Nanobody design against a Chloroflexota MarR family protein

The target was a MarR family protein from Chloroflexota, possibly one domain of it: MAEWSLFTNHANVLLAITRNPDIRLRELAAEVGISERAVKRIVADLERAGYLQRERHGRRNHYQINTEAAVATPIARGVHLGALITALLPMIAQSI

The starting nanobody, numbered sequentially along its chain, was: EVQLVESGGGLVQAGGSLRLSCVASGITISGRVMAWYRQPPGNERDWVATIYQDLTNEADSVKGRFTVSRDNAKNTLYLQMNSLEPEDTATYYCWDQRSKIWGQGTLVTVSS

In silico complex, binder last:
Amino acid sequence: MAEWSLFTNHANVLLAITRNPDIRLRELAAEVGISERAVKRIVADLERAGYLQRERHGRRNHYQINTEAAVATPIARGVHLGALITALLPMIAQSI
Amino acid sequence: EVQLVESGGGLVQAGGSLRLSCVASGITISGRVMAWYRQPPGNERDWVATIYQDLTNEADSVKGRFTVSRDNAKNTLYLQMNSLEPEDTATYYCWDQRSKIWGQGTLVTVSS
Repeated sequence: MAEWSLFTNHANVLLAITRNPDIRLRELAAEVGISERAVKRIVADLERAGYLQRERHGRRNHYQINTEAAVATPIARGVHLGALITALLPMIAQSI
Repeated sequence: EVQLVESGGGLVQAGGSLRLSCVASGITISGRVMAWYRQPPGNERDWVATIYQDLTNEADSVKGRFTVSRDNAKNTLYLQMNSLEPEDTATYYCWDQRSKIWGQGTLVTVSS
């Protein structure tokens, strides 16, 4: 049977950035289990969609998550990124 | 060095209120995922509430009674606890997700 994941790589990258807004691309790739090239593309997608902004500080990016960004979903209207992150906060905190 | 120092615990009667504080040093709490945990006597540490930016989530057992907040200018995390019950008796800990650092804890005792 094929295995699958509920969360896309885009979602996983976003969540990893929520946990560490100064994460290096190599660290982000390792955490999500994808290549650095894929991470760069995903970060660009997330930035273009307005979900985050980045600022380069030397070898590192610093990320700011836009919790007010609208999230397109066929099931519901008025969903903002902050609402989705809020639902996952218990999981993020319990990842000690 | 990263330090989190909790305060505001004490003895309170059921139905009462307390406000816990967690002062951070060595980090800036802005933009971090931070949380409150509690350890009841003889039990494991349980999640209470998490804050990220202006977003918060509280455990079902405390939802509507406890509110987590922060003051970035004072580098301080708060837990407002209302309608306290004896089952809320525990040592309360502040936690920073990124550094994995815990505070020393502050004891809350709720008498019936």

All structures and outcomes here were predicted by computer, and none was checked by experiment.

Step 1. In the Y52I and N57T variant, the binder's predicted hold on the target was weaker. In the starting design's CDR2, Tyr52 lay against the target's Thr18 and Ile85, while Asn57 hydrogen-bonded to the backbone of Thr86 and touched Leu89 and Pro90. The variant could not be placed reliably, so neither swap could be singled out. The starting design remained the parent, the best so far and the base for the next swaps.

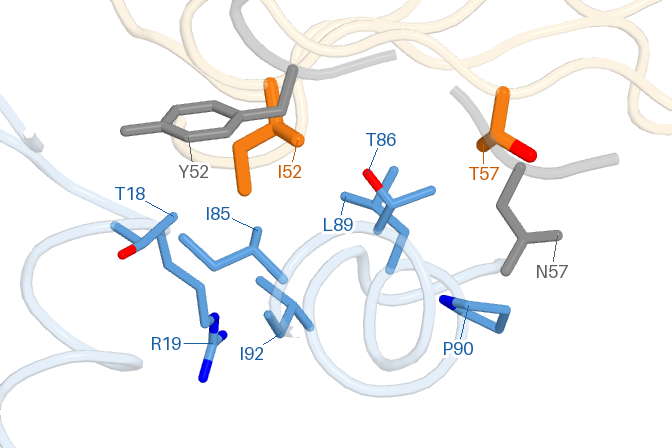
Y52I and N57T near the target's Thr18, Ile85, Thr86 and Leu89, with old side chains gray, new ones orange and target residues blue. Only one of the repeated predictions is pictured each time, with dashes for its possible hydrogen bonds; the text follows the consensus of the predictions, so the two can differ.

Step 2. Introducing T50I into the binder raised its predicted affinity greatly. Thr50, in CDR2, had rested on the target's Leu89 and Ala93, and Ile50 reached Ile92 as well. Replacing a hydroxyl with hydrocarbon probably suited this nonpolar helix face. Nearby contacts rearranged, with the binder's Tyr52 gaining Leu89 and its Val33 leaving Ile92. This variant became the parent.

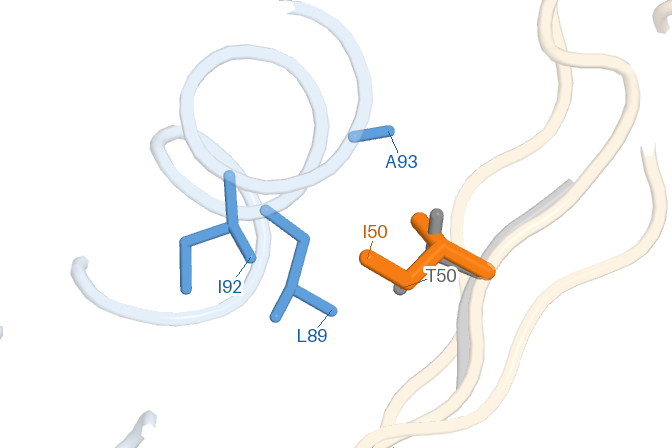
T50I with the target's Leu89, Ile92 and Ala93.

Step 3. With L55F in place, the binder was predicted to underperform the parent by a wide margin. Leu55, in CDR2, had nestled against the target's Thr67, Gly82 and Ile85. A rigid ring may have been too bulky there, though the model gave no dependable pose to show it. Leu55 stayed.

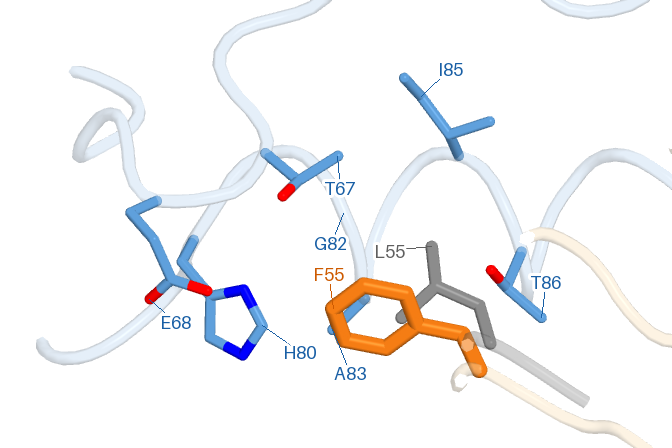
L55F with the target's Thr67, Gly82 and Ile85.

Step 4. The modelled grip of the I50M and R98K variant loosened sharply. Met50 kept the target's Leu89 and Ala93 but missed Ile92. In CDR3, the parent's Arg98 hydrogen-bonded to the target's Asn20, whereas Lys98 touched Asn20 and formed a salt bridge with Asp22. The poorer nonpolar fit at 50 seemed the likelier cause, but the swaps were not separated. Both were dropped.

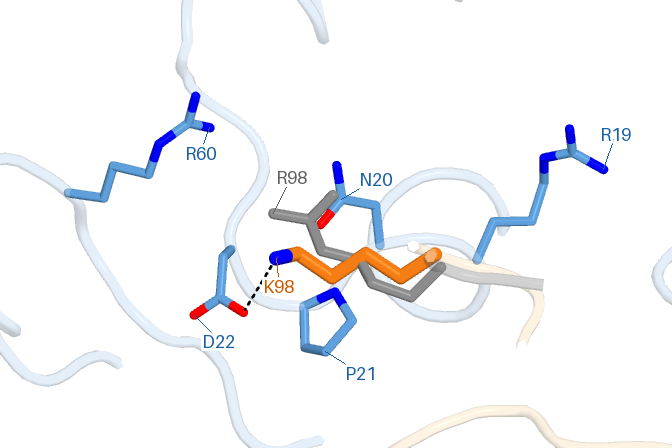
R98K with the target's Asn20, Asp22 and Arg60.

Step 5. L55S, when placed in the parent, seemed highly unfavorable to predicted binding. Of the target residues that Leu55 had covered, the small, polar serine kept only Gly82, losing Thr67 and Ile85. The binder shifted, and its framework Tyr37 lost both a hydrogen bond to the target's Ala93 backbone and contact with Ile96. Leu55 apparently helped seat the whole nanobody, and it was retained.

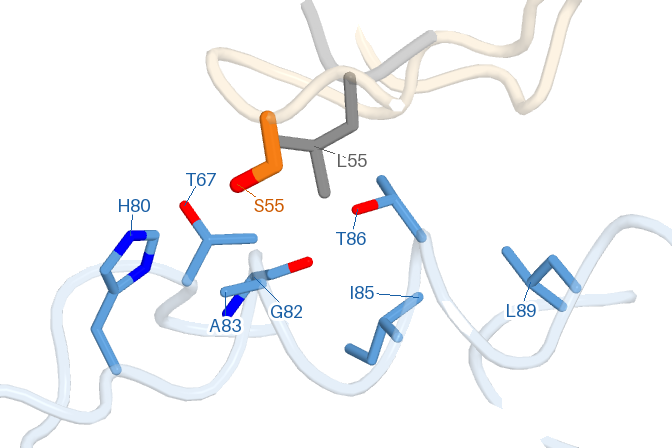
L55S with the target's Thr67, Gly82 and Ile85.

Step 6. Predicted binding under V33I, Y52W and R98H was impaired. Ile33, in CDR1, added the target's Arg19 to the existing Thr18 contact, and Trp52 spread onto Ile65 and Thr67. His98 touched Asn20 without arginine's hydrogen bond. Meanwhile the binder's Ile50 lost the target's Ile92, and Leu55 lost Ile85, suggesting that the added bulk displaced useful neighbors. The parent was unchanged.

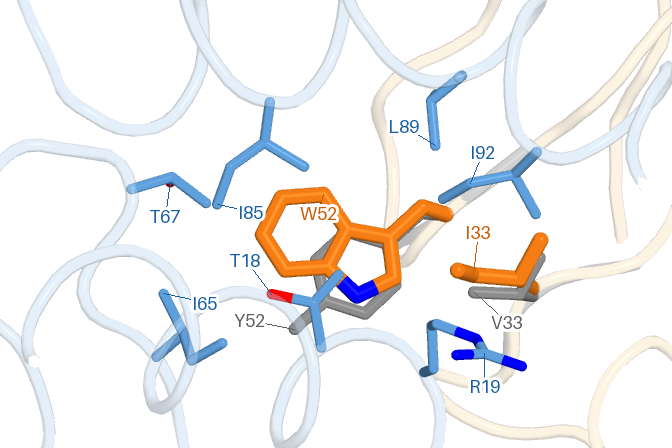
Y52W and V33I with the target's Thr18, Arg19, Ile65 and Ile85.

Step 7. In the I50P, T56Y and R98Y variant, the computed hold on the target was weaker. Pro50 met the target's Leu89 and Pro90 but gave up Ile92 and Ala93. Tyr56, like the threonine before it, only grazed Thr86 and Leu89, and Tyr98 lacked the hydrogen bond to Asn20. The binder's Tyr37 and Trp95 also came off the target's Ile96. Poorer coverage of the helix was a plausible cause, and none of the swaps was kept.

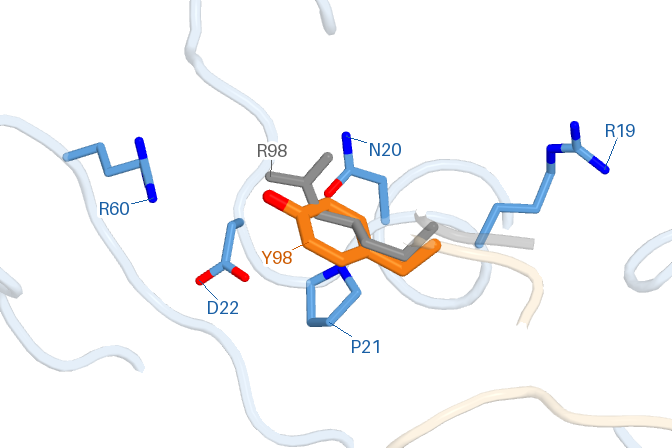
R98Y with the target's Asn20, Asp22 and Arg60.

Step 8. Introducing Y52F left the binder's predicted affinity about the same. Phe52 preserved the contacts with the target's Thr18, Ile85 and Leu89 and added Ile65. The ring, rather than the hydroxyl, appeared to do the work on this mostly nonpolar patch. The parent kept Tyr52.

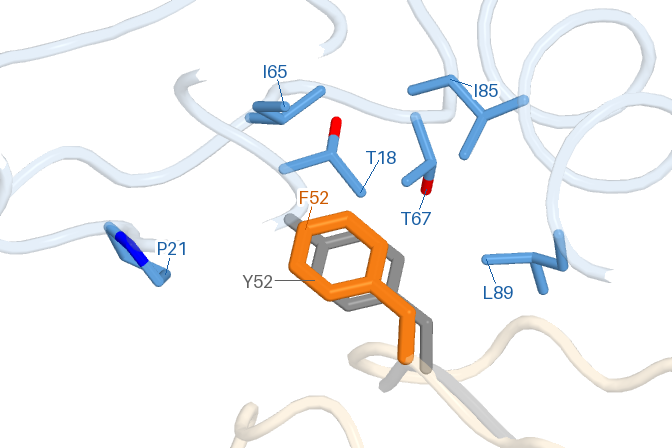
Y52F with the target's Thr18, Ile65, Ile85 and Leu89.

Step 9. With T56H in place, the binder was predicted to roughly match the parent. Either side chain at this CDR2 position merely brushed the target's Thr86 and Leu89, which probably explained the indifference. The swap was not carried forward.

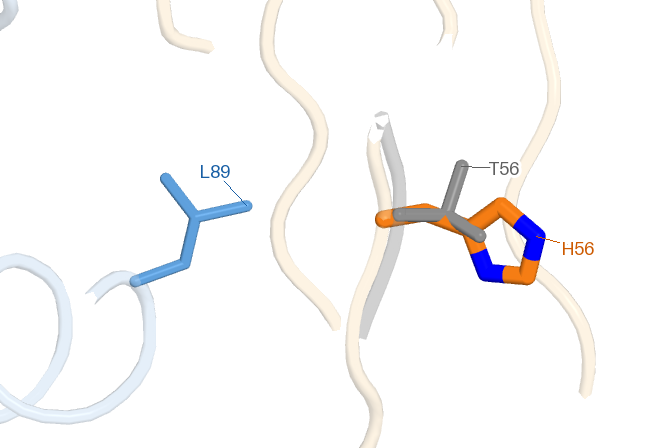
T56H with the target's Leu89.

Step 10. The modelled grip of the R32L and R98K variant tightened. Arg32, in CDR1, had lacked a consistent partner, whereas Leu32 settled on the nonpolar ring of the target's Pro21. Lys98 traded the hydrogen bond to Asn20 for a salt bridge with Asp22 and no longer sat near the positive Arg60. Either swap could have helped, and the result cast further suspicion on Met50 in step 4. This variant became the parent.

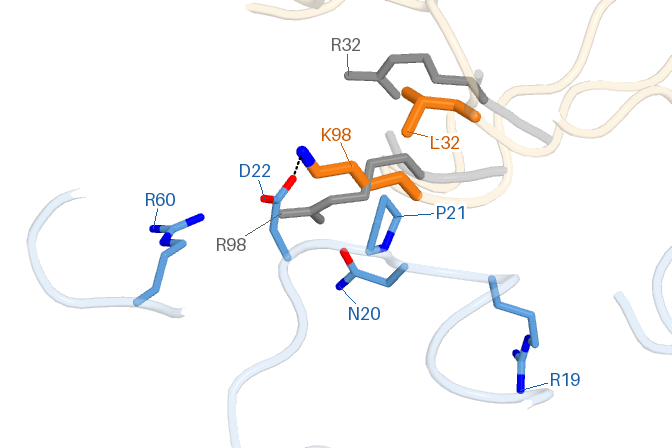
R98K and R32L with the target's Asn20, Pro21, Asp22 and Arg60.

Step 11. Y52T seemed unfavorable to predicted binding. The short threonine held only the target's Leu89, giving up Thr18 and Ile85. In CDR1, the binder's Leu32 also lost the target's Pro21, and Val33 lost Thr18. A ring at 52 thus seemed to support neighboring contacts as well as its own. The swap was discarded.

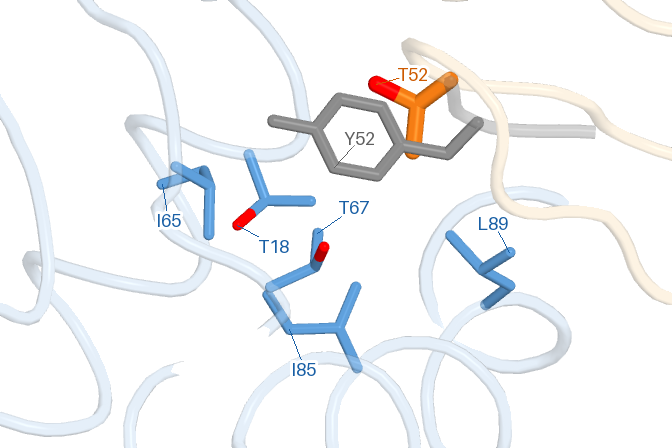
Y52T with the target's Thr18, Ile85 and Leu89.

Step 12. Predicted binding under V33Y and L55N was severely impaired. The swaps put a large ring where Val33 had met the target's Thr18, and a polar amide where Leu55 had met Thr67, Gly82 and Ile85. No trustworthy pose emerged, so crowding and lost nonpolar contact were only conjectures. The parent stood.

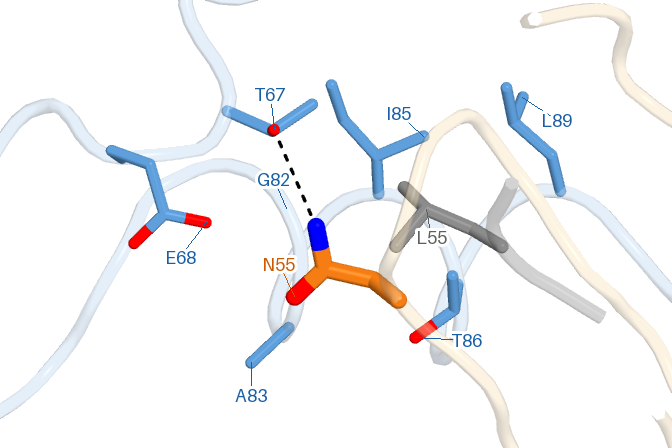
L55N with the target's Thr67, Gly82 and Ile85.

Step 13. In the D54N variant, the predicted hold on the target was essentially unchanged. Asp54, in CDR2, had only skimmed the target's Thr67, and Asn54 made no lasting contact. The negative charge apparently mattered little at this edge. Asp54 stayed in the parent.

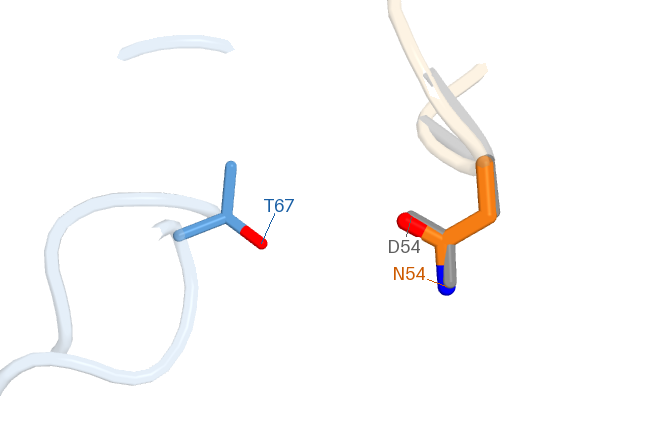
D54N with the target's Thr67.

Step 14. Introducing I50L lowered the predicted affinity greatly. Leu50 touched the target's Leu89, Pro90 and Ala93 but not Ile92, and the binder's framework Tyr37 and Trp47 stopped packing against Ala93. Leucine and isoleucine are equal in size and similarly nonpolar, so the position of the branch probably decided the fit. Ile50 was retained.

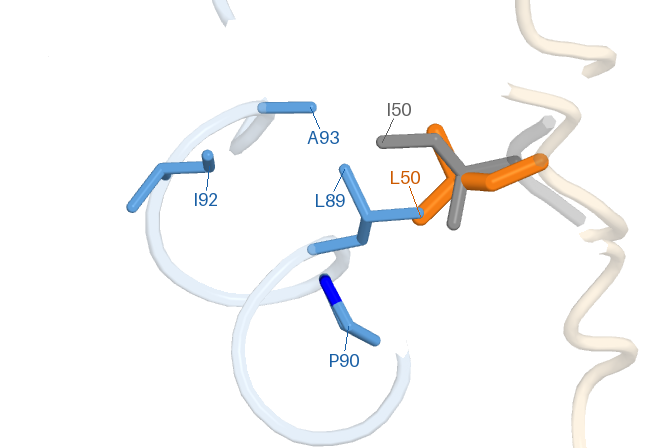
I50L with the target's Leu89, Pro90, Ile92 and Ala93.

Step 15. With V33T, Y52F and D54S in place, the binder was predicted to outbind the parent. Thr33, close to valine in shape, hydrogen-bonded to the backbone of the target's Thr18, where Val33 had made only nonpolar contact. Phe52 gained Ile65 and left Leu89, while Ser54 had no stable partner. The binder's Gln53 also leaned onto Ile65. Since Y52F and a different swap at 54 had been neutral earlier, Thr33 was the likeliest contributor, though it was never tested alone. All three swaps entered the parent.

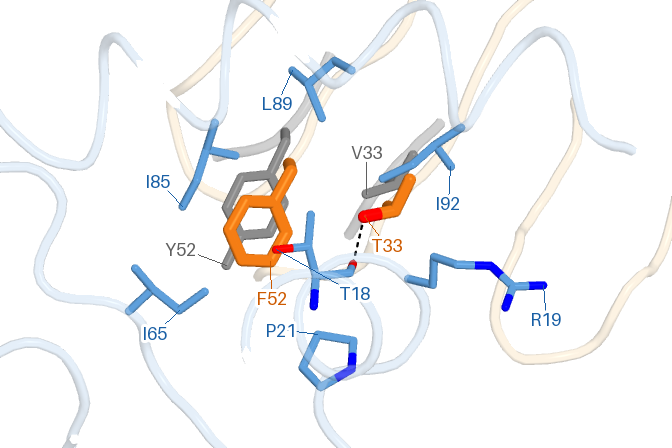
Y52F and V33T with the target's Thr18, Ile65 and Ile85.

Step 16. The computed grip of the T33E, Q53D and K98Y variant loosened drastically. The replaced residues had supplied hydrogen bonds to the target's backbone at Thr18 and Ile65, and the salt bridge to Asp22. Carboxylates normally cannot donate hydrogen bonds, and tyrosine carries no positive charge, so all these links may have failed. The pose was too uncertain to tell, and the swaps were dropped.

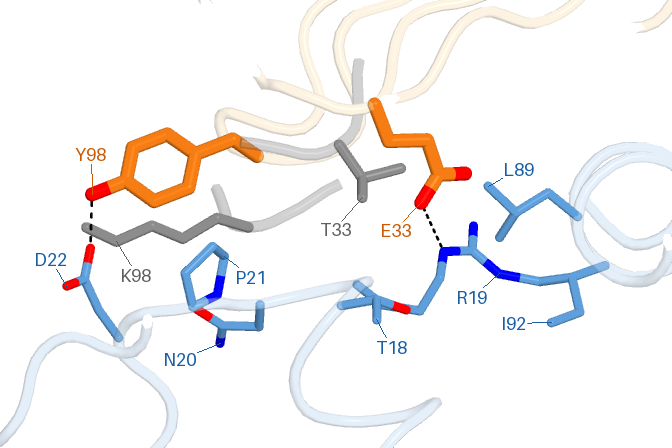
K98Y and T33E with the target's Thr18, Asn20 and Asp22.

Step 17. S30E and K100R together seemed inconsequential for predicted binding. Glu30, in CDR1, hardly reached the target's His62, just as serine had. Arg100, in CDR3, left a positive charge near the target's Arg19, so any repulsion there presumably persisted. The parent did not change.

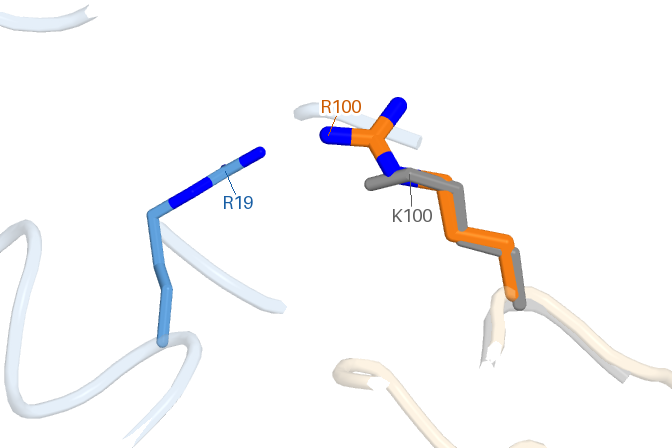
K100R with the target's Arg19.

Step 18. Modelled binding under L32Q and K98Y was impaired. Gln32 left the target's Pro21 and hydrogen-bonded to Asp22, while Tyr98 lay against Asp22 and Arg60 with no salt bridge. The binder's Phe52 picked up Pro21, but the new contacts apparently did not make up for the nonpolar contact and charge pair gained in step 10. Neither swap was kept.

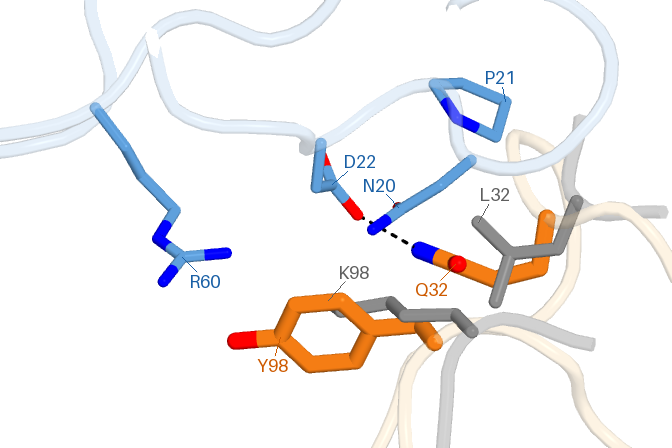
K98Y and L32Q with the target's Pro21, Asp22 and Arg60.

Step 19. In the G31D and L55M variant, the predicted hold on the target was weaker. Gly31, in CDR1, had scarcely touched the target's Pro21, whereas Asp31 hydrogen-bonded to His62 and Gln64. Met55 met Thr67, Gly82 and Ile85, as leucine had. These contacts did not explain the decline, although methionine's flexibility or the loss of glycine's backbone freedom might have cost something. Both swaps were discarded.

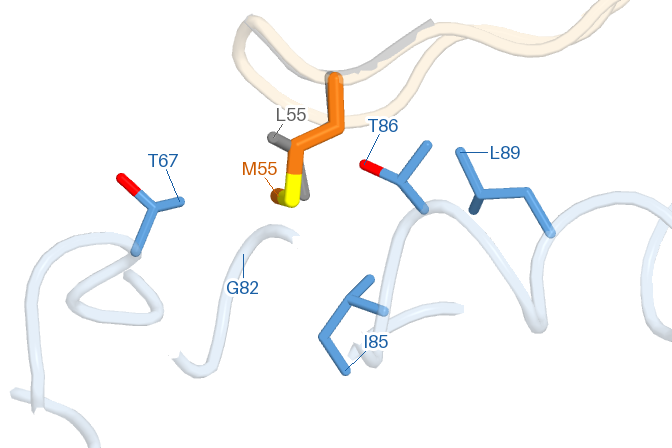
L55M with the target's Thr67, Gly82 and Ile85.

The best design overall came from step 15 and carried R32L, V33T, T50I, Y52F, D54S and R98K. Its interface was modelled with confidence, and it was predicted to bind far better than the starting nanobody.

Its sequence was: EVQLVESGGGLVQAGGSLRLSCVASGITISGLTMAWYRQPPGNERDWVAIIFQSLTNEADSVKGRFTVSRDNAKNTLYLQMNSLEPEDTATYYCWDQKSKIWGQGTLVTVSS

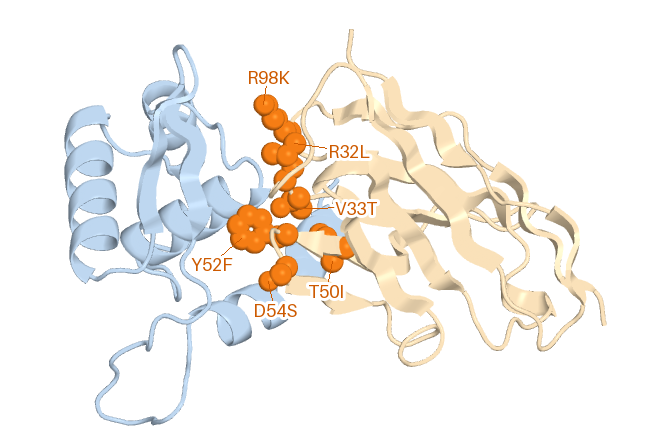
The whole final complex, with the target pale blue, the binder pale orange and side chains that differ from the start as orange spheres.

The predictions favored closely fitted nonpolar side chains in CDR2, facing the target's helix from Gly82 to Ala93. Binder position 50 wanted isoleucine, the only residue tried there that spanned the target's Leu89, Ile92 and Ala93. Position 55 wanted leucine against Thr67, Gly82 and Ile85, and position 52 a phenylalanine or tyrosine ring across Thr18 and Ile85. The binder's Tyr37, Trp47, Trp95 and Trp102, never varied, covered the target from Pro90 to Ile96.

Around this core, the predictions favored leucine at binder position 32 on the target's Pro21, threonine at 33 bonding to the Thr18 backbone, and lysine at 98 pairing with Asp22, although each was tested only alongside other swaps. The binder's Tyr37, Gln53 and Asn57 provided further hydrogen bonds to the target's backbone. Binder positions 30, 54, 56 and 100 showed little preference in the swaps that could be judged.

The predictions argued against even a conservative replacement of the binder's Ile50, against aromatic or small polar residues in place of Leu55, and against shrinking the ring at 52. Less certainly, they disfavored added bulk at 33 or 52 and loss of the positive charge at 98. Extra contacts were a poor guide when they came at the expense of the core.